# Mutating a minibinder against a winged helix-turn-helix protein

The target was a winged helix-turn-helix domain-containing protein from Paenibacillus.

Target sequence: MQNHVRRIFERQAKADPVKITAKDIELDIDGFRCIIDGMNIELTQKEFHLLQNLMLNEGRTMTRDYLLNTVWGYDYYNESRVVDNHIKNIRPKLGTYSTSIKTVISVGYKYEKNI

Starting binder: MSEQEEILLRFFRLMLRYGFPGQAYRLANQVRFLKREDAASLKELRELEEEFEEALKRMAENGDHEAVFEVMDKLFRYLRRLAPQ

Here is the predicted structure of the unmutated complex.
């Protein structure tokens, strides 16, 4: 699971910016930065890791339990609604890319970039 | 740093990079209580690291996360054996 985010960045860097095109979210995993349209978007640590999980698994539905386990490490008292609350907070921060996070009813979430 | 600590730091970094931050922070929390290693125990840790890197490669190639969780479970069992009784 290497460099999916980096490949997205490399595609954006090669694109001719003169035309209006769909853009995608860039994650600098080593720097913990989310970049949209060249601007750093401030995410909490949990928000960053949740978004990273979805983007690393682009196209795959990630269950709430999986995300809870990998991002929070399975809290004995934790509920899958923690995931929902964080998605709710992430989406407004993504602006026009908020629709890249798809809700899969009764299951969880997936990331699919907009075209 | 000891070789043990170097290997465990690599586990931590790989876990963060590949989307397992919960396990990474659990690892970091547990490392504080480890005893000094002997050669046999260190050999087991080296083998786990190799297995982990192979599991991550397979996950990247075909999306199968199961082997990654299996290796992380083995790592945490290894660490539990090294904790004070």
């Amino acid at each position: 699971m290497q460099n999916h985010v980096r490949r997205i960045f490399e595609r954006q860097a090669k694109a001719d910016p003169v035309k209006i095109t769909a853009k995608d979210i860039e994650l600098d995993i080593d720097g913990f930065r989310c970049i949209i349209d060249g601007m750093n978007i401030e995410l909490t640590q949990k928000e960053f890791h949740l978004l990273q999980n979805l983007m690393l698994n682009e196209g795959r539905t990630m269950t709430r339990d999986y995300l809870l386990n990998t991002v929070w490490g399975y809290d004995y008292y934790n509920e899958s609604r923690v995931v929902d609350n964080h998605i709710k907070n992430i989406r407004p921060k993504l602006g026009t890319y908020s629709t890249s996070i798809k809700t899969v009813i009764s299951v969880g979430y997936k990331y699919e970039k907009n075209i | 740093m000891s070789e043990q600590e170097e290997i465990l730091l690599r586990f931590f970094r790989l876990m963060l990079r590949y989307g397992f931050p919960g396990q990474a922070y659990r690892l970091a929390n547990q490392v504080r209580f480890l005893k000094r290693e002997d050669a046999a125990s260190l050999k087991e840790l080296r083998e786990l690291e190799e297995e982990f890197e192979e599991a991550l490669k397979r996950m990247a190639e075909n999306g199968d996360h199961e082997a990654v969780f299996e290796v992380m479970d083995k790592l945490f069992r290894y660490l539990r054996r090294l904790a004070p009784q």

All structures and outcomes here were predicted by computer, and none was checked in the lab.

## The loop between the binder's first two helices, and its neighbours

With Tyr18Leu/Pro21Gly, computed binding went down sharply from the starting design, the initial parent sequence. Binder Tyr18 had only grazed target Leu56, whereas Pro21, at the start of helix 2, had nestled against target His49, Thr70 and Val71. The mutant could not be placed reliably, perhaps because glycine gave up both proline's contact surface and its rigidity.

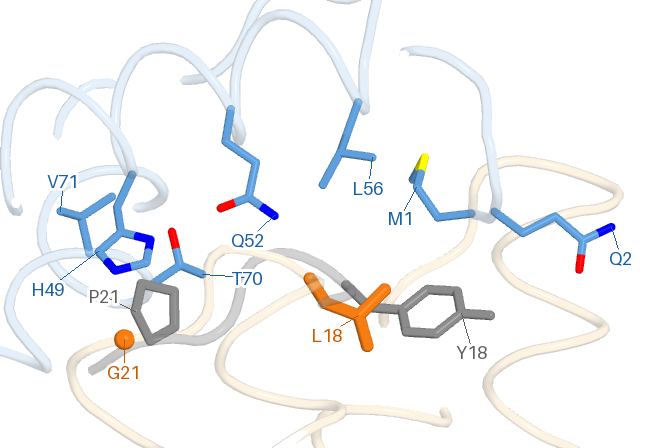
Tyr18Leu/Pro21Gly near target His49, Leu56, Thr70 and Val71, with old side chains gray, new ones orange and target residues blue. In every panel, a dashed line is a polar contact in that particular model; a bond that most other predictions lack is treated as absent in the text.

Phe20Lys/Gly63Asp also sent computed binding far down. In the parent's loops, Phe20 had rested on target Thr70, and the Gly63 backbone had hydrogen-bonded to target Arg60. No dependable complex emerged. Either charging a nonpolar contact or restricting a flexible turn could have been responsible.

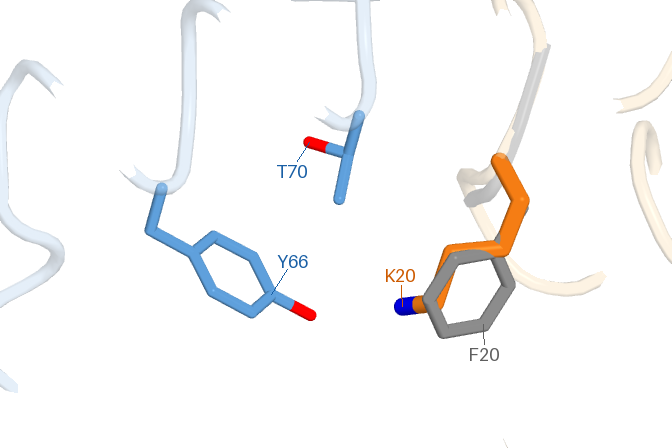
Phe20Lys with target Tyr66 and Thr70.

For Tyr18Gln/Pro21Gly, computed binding went down steeply. Binder Gln18 still brushed target Leu56, Gly21 and Gly22 made backbone hydrogen bonds with target Thr70 and Val71 respectively, and binder Arg26 gained a salt bridge to target Asp75. These polar contacts apparently could not replace the proline ring.

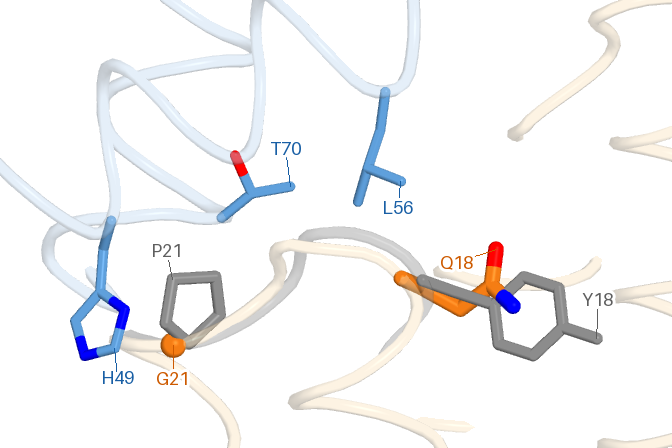
Tyr18Gln/Pro21Gly with target His49, Leu56 and Thr70.

Leu16Ile/Phe20His brought a large drop in computed binding. The backbone of binder Leu16, in helix 1, had hydrogen-bonded to target Gln52, and Phe20 had lain against target Thr70; the mutant's placement was uncertain. Isoleucine suits helices less well than leucine, and histidine is more polar than phenylalanine, so both were suspects.

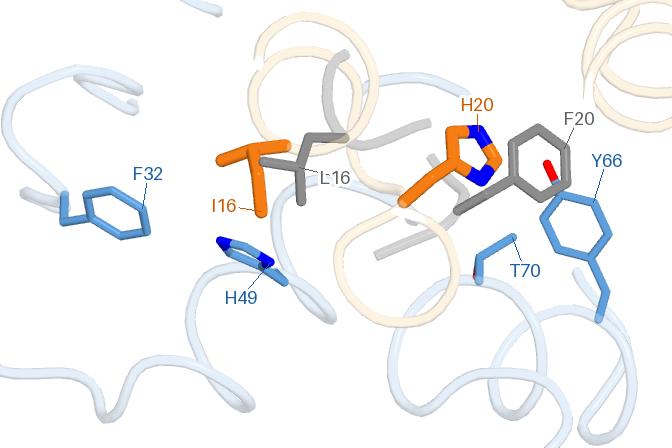
Leu16Ile/Phe20His with target Phe32, His49, Tyr66 and Thr70.

## Around target Tyr66 and Thr70

Computed binding went far down with Phe20Asp/Phe69Tyr. Both binder rings had touched target Thr70, with Phe69, on helix 4, also meeting target Tyr66. The mutant had no trustworthy binding arrangement. Burying a carboxylate or hydroxyl without a partner is costly, which may have mattered here.

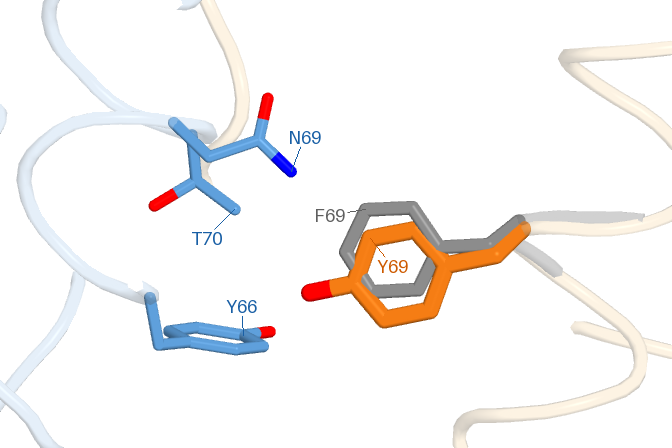
Phe69Tyr with target Tyr66, Asn69 and Thr70.

The Gln23Tyr/Phe69Ile mutant lost much of its computed binding. Binder Gln23, on helix 2, had hydrogen-bonded to the backbone and side chain of target Asn69. New contacts could not be assigned, but tyrosine probably could not mimic that amide, and isoleucine offered target Tyr66 no aromatic partner.

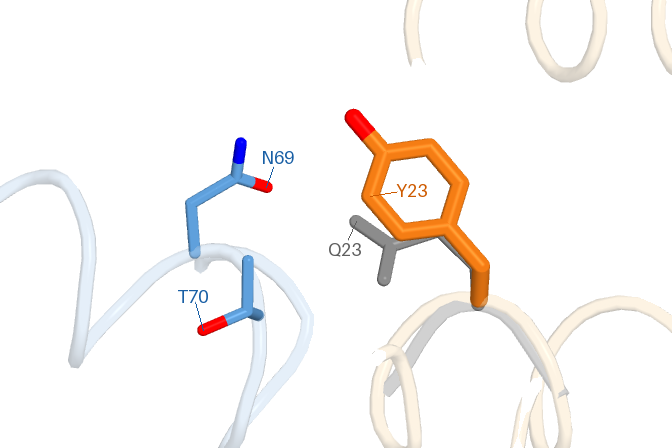
Gln23Tyr with target Asn69 and Thr70.

Gly19Asn/Phe69Tyr drove computed binding sharply down. The backbone of binder Gly19 had hydrogen-bonded to target Asn53, and the mutant found no convincing fit. The loop may have needed glycine's backbone freedom, though the added hydroxyl at binder position 69 could equally have hurt.

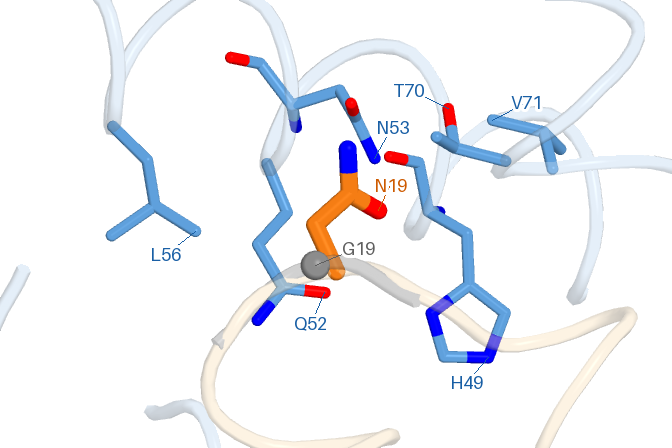
Gly19Asn with target His49, Gln52, Asn53 and Leu56.

With Gly22Gln/Phe69Asn, computed binding went down. On binder helix 2, Gly22 had shared a backbone hydrogen bond with target Thr70; Gln22 instead leaned on target Trp72 and Gly73. The binder shifted, its Asn69 held no lasting contact, and its Gln23 lost the bond to the target Asn69 backbone. The losses seemingly outweighed the new packing.

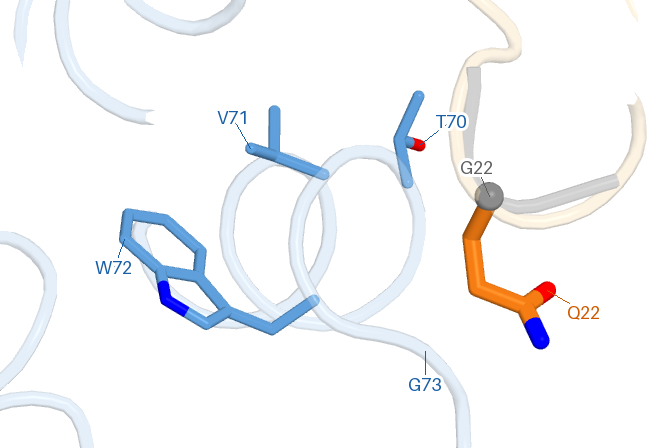
Gly22Gln with target Thr70, Val71, Trp72 and Gly73.

## Along binder helices 1 and 2

Leu16Phe/Tyr25Gly took computed binding down steeply. Binder Leu16 had bonded through its backbone to target Gln52, while Tyr25, on helix 2, had both touched and hydrogen-bonded to target Gln45. Where the mutant sat was unclear. Glycine may have loosened the helix, or phenylalanine may have crowded its surroundings.

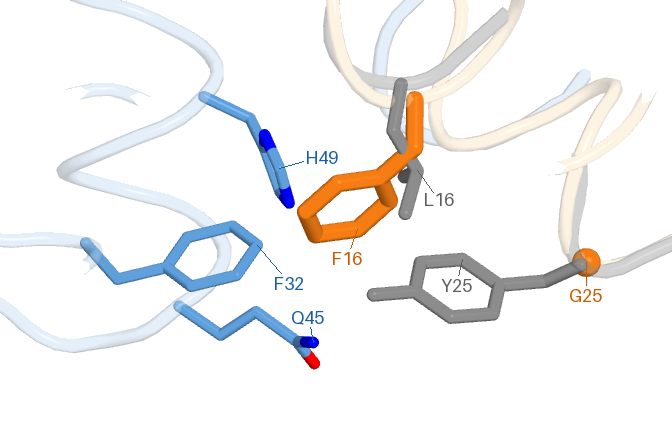
Leu16Phe/Tyr25Gly with target Phe32, Gln45 and His49.

With Leu9Ala/Phe12Tyr, computed binding went up, and this mutant became the parent sequence. Neither helix 1 position had held a persistent target contact, but now both Ala9 and Tyr12 sat against target Phe9. The smaller alanine plausibly made room for that ring while tyrosine supplied an aromatic face, although neither mutation was tested alone.

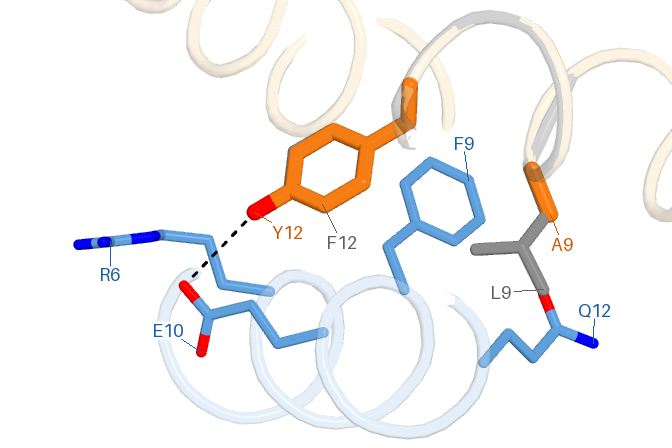
Leu9Ala/Phe12Tyr with target Arg6, Phe9, Glu10 and Gln12.

Adding Phe20Val/Asn29Pro to the new parent sent computed binding far down. Binder Phe20 had covered target Thr70, while Asn29 had no consistent partner, and the mutant gave no credible complex. Valine may have been too short to replace the ring, and proline inside helix 2 probably disrupted its backbone hydrogen bonding.

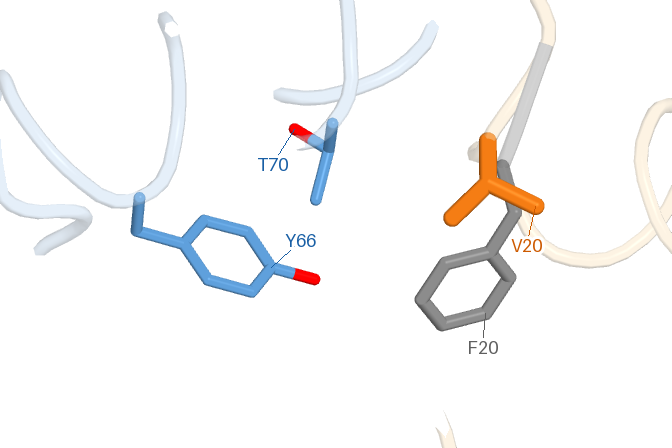
Phe20Val with target Tyr66 and Thr70.

Computed binding went down for Arg32Trp/Phe69Trp. On helix 2, binder Arg32 had touched target Val5, a contact Trp32 did not keep. Binder Trp69 retained target Tyr66 and Thr70 and added Asn69, and binder Tyr25 regained a hydrogen bond to target Gln45 that the parent lacked. This mix of gains and losses did not clearly explain the decline.

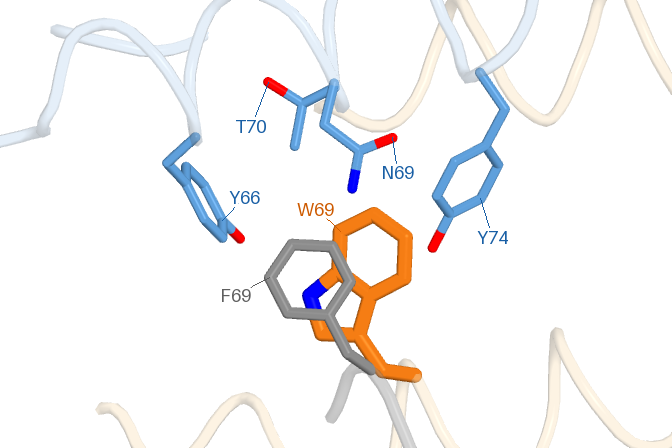
Phe69Trp with target Tyr66, Asn69, Thr70 and Tyr74.

## The target-facing side of helix 2

Arg26Lys/Asn62Leu left computed binding about level and was not kept. Binder Arg26 had only skimmed target Asp75, and Lys26 had no regular partner; position 62, on binder helix 3, had none before or after. Binder Tyr25 again recovered its bond to target Gln45, without evident benefit.

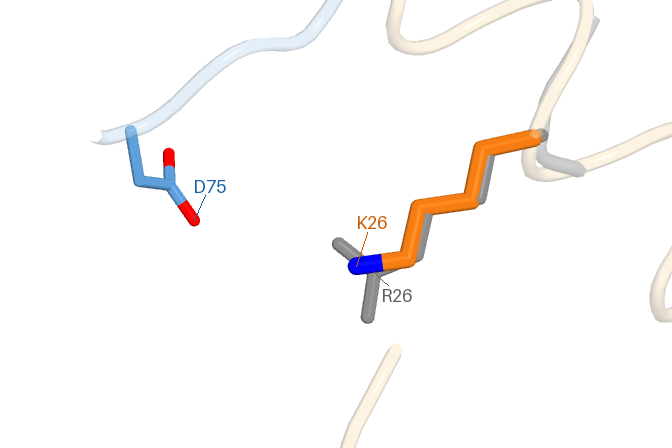
Arg26Lys with target Asp75.

With Tyr25Asp/Val31Ala, computed binding hardly moved, so the parent stayed. Binder Tyr25 had lain against target Gln45 and His49, hydrogen-bonding to the latter, whereas Asp25 just reached target Lys46. Shortening binder Val31 removed its contact with target Phe9, and the binder shifted. Those contacts appeared dispensable, or the shift compensated for them.

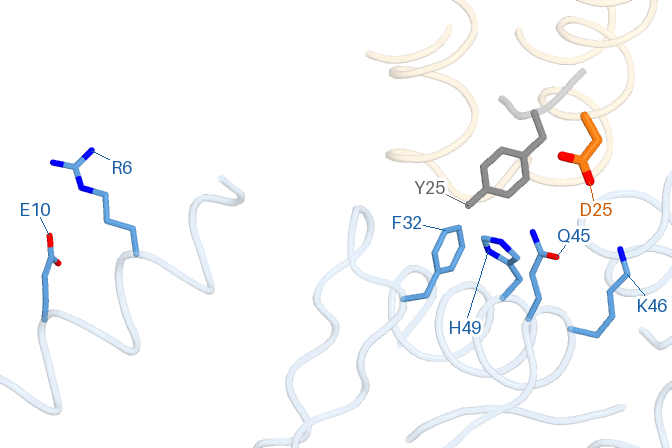
Tyr25Asp with target Gln45, Lys46 and His49.

Gly22Ala/Arg32Glu pushed computed binding up, and both mutations joined the parent sequence. Binder Ala22 kept the backbone hydrogen bond with target Thr70 and added packing against target Val71 and Trp72. Binder position 32 traded target Val5 for Asn3, while binder Val31 picked up Val5 and Tyr25 bonded to target Gln45. Alanine's methyl group may have filled a small nonpolar gap and steadied the helix, but Glu32 could have contributed too.

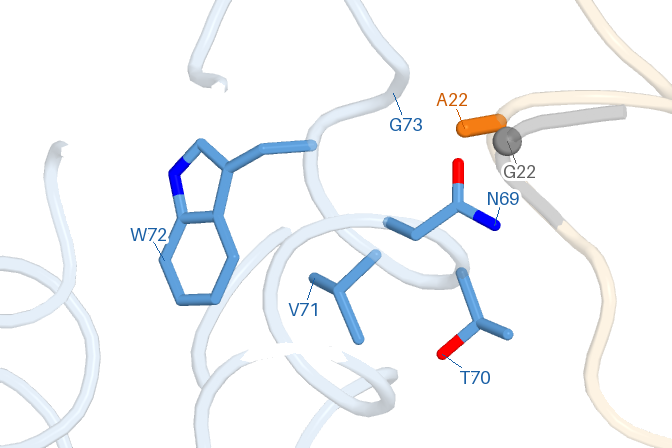
Gly22Ala with target Thr70, Val71 and Trp72.

For Leu8Gln/Tyr25Asn, computed binding was essentially unchanged, and the mutant was set aside. Binder position 8, in helix 1, swapped a faint touch on target Phe9 for one on Val5. Binder Asn25 hydrogen-bonded to target Arg6 in place of Gln45 and His49. Target Phe9 lost binder Ala9 and Val31 but gained Arg13, and binder Arg17 formed a salt bridge with target Asp30. The exchanges seemed to cancel.

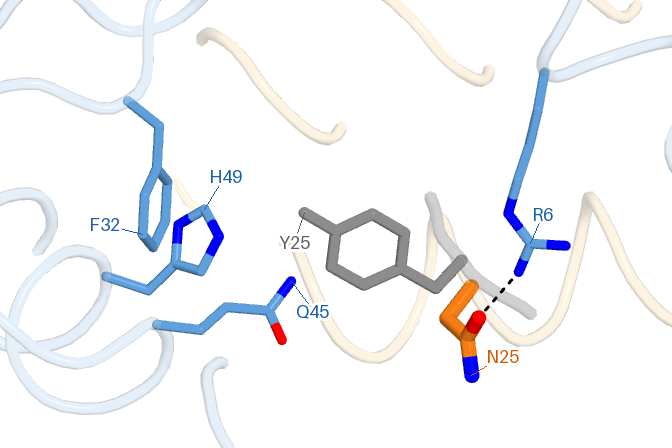
Tyr25Asn with target Arg6, Gln45 and His49.

With Gly19Ile/Ala22Thr, computed binding went down sharply. Binder Gly19 had bonded to target Asn53, and Ala22 had fitted against target Val71 and Trp72; the mutant could not be positioned with any certainty. Both replacements branch close to the backbone and probably crowded sites where the chains approached closely.

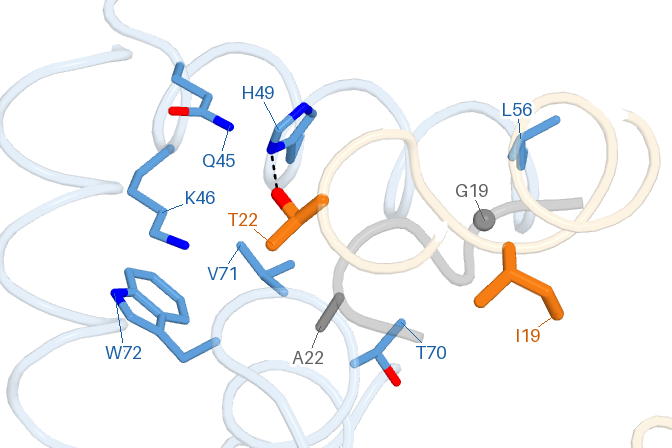
Gly19Ile/Ala22Thr with target His49, Leu56, Thr70, Val71 and Trp72.

## The interface as a whole

The best design carried Leu9Ala/Phe12Tyr/Gly22Ala/Arg32Glu. Its computed binding was far above the starting design's, and its interface was predicted with confidence.

Final binder: MSEQEEILARFYRLMLRYGFPAQAYRLANQVEFLKREDAASLKELRELEEEFEEALKRMAENGDHEAVFEVMDKLFRYLRRLAPQ

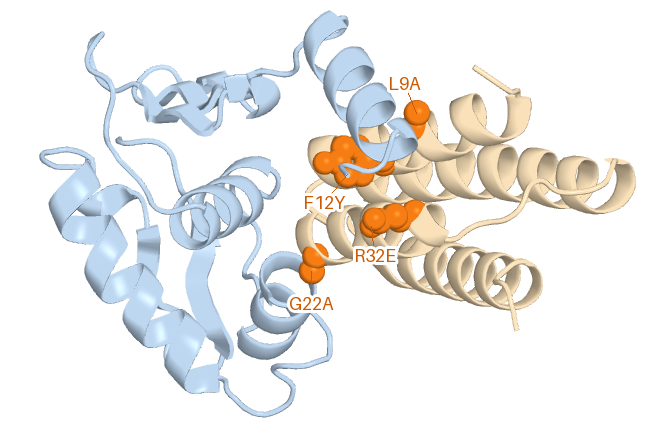
The final complex, with the target pale blue, the binder pale orange and side chains that differ from the start as orange spheres.

The predictions favored a binder that engaged two patches. Around target Tyr66 and Thr70, they favored phenylalanines at binder positions 20 and 69, a rigid Pro21 and a small Ala22 reaching target Val71 and Trp72. Hydrogen bonds surrounded this packing, from the binder's Leu16 and Gly19 backbones to target Gln52 and Asn53, and from its Gln23 and His65 to target Asn69 and Tyr66. Around target Phe9, they favored a small binder Ala9 beside an aromatic Tyr12. Binder position 25 was more permissive, accepting aspartate or asparagine.

Since mutations always came in pairs, the warnings for single positions remained inferences. The predictions argued against replacing binder Phe20 or Phe69, even with other aromatics, against enlarging Gly19 or going beyond alanine at position 22, and against putting glycine at 21 or 25 or proline in the middle of helix 2.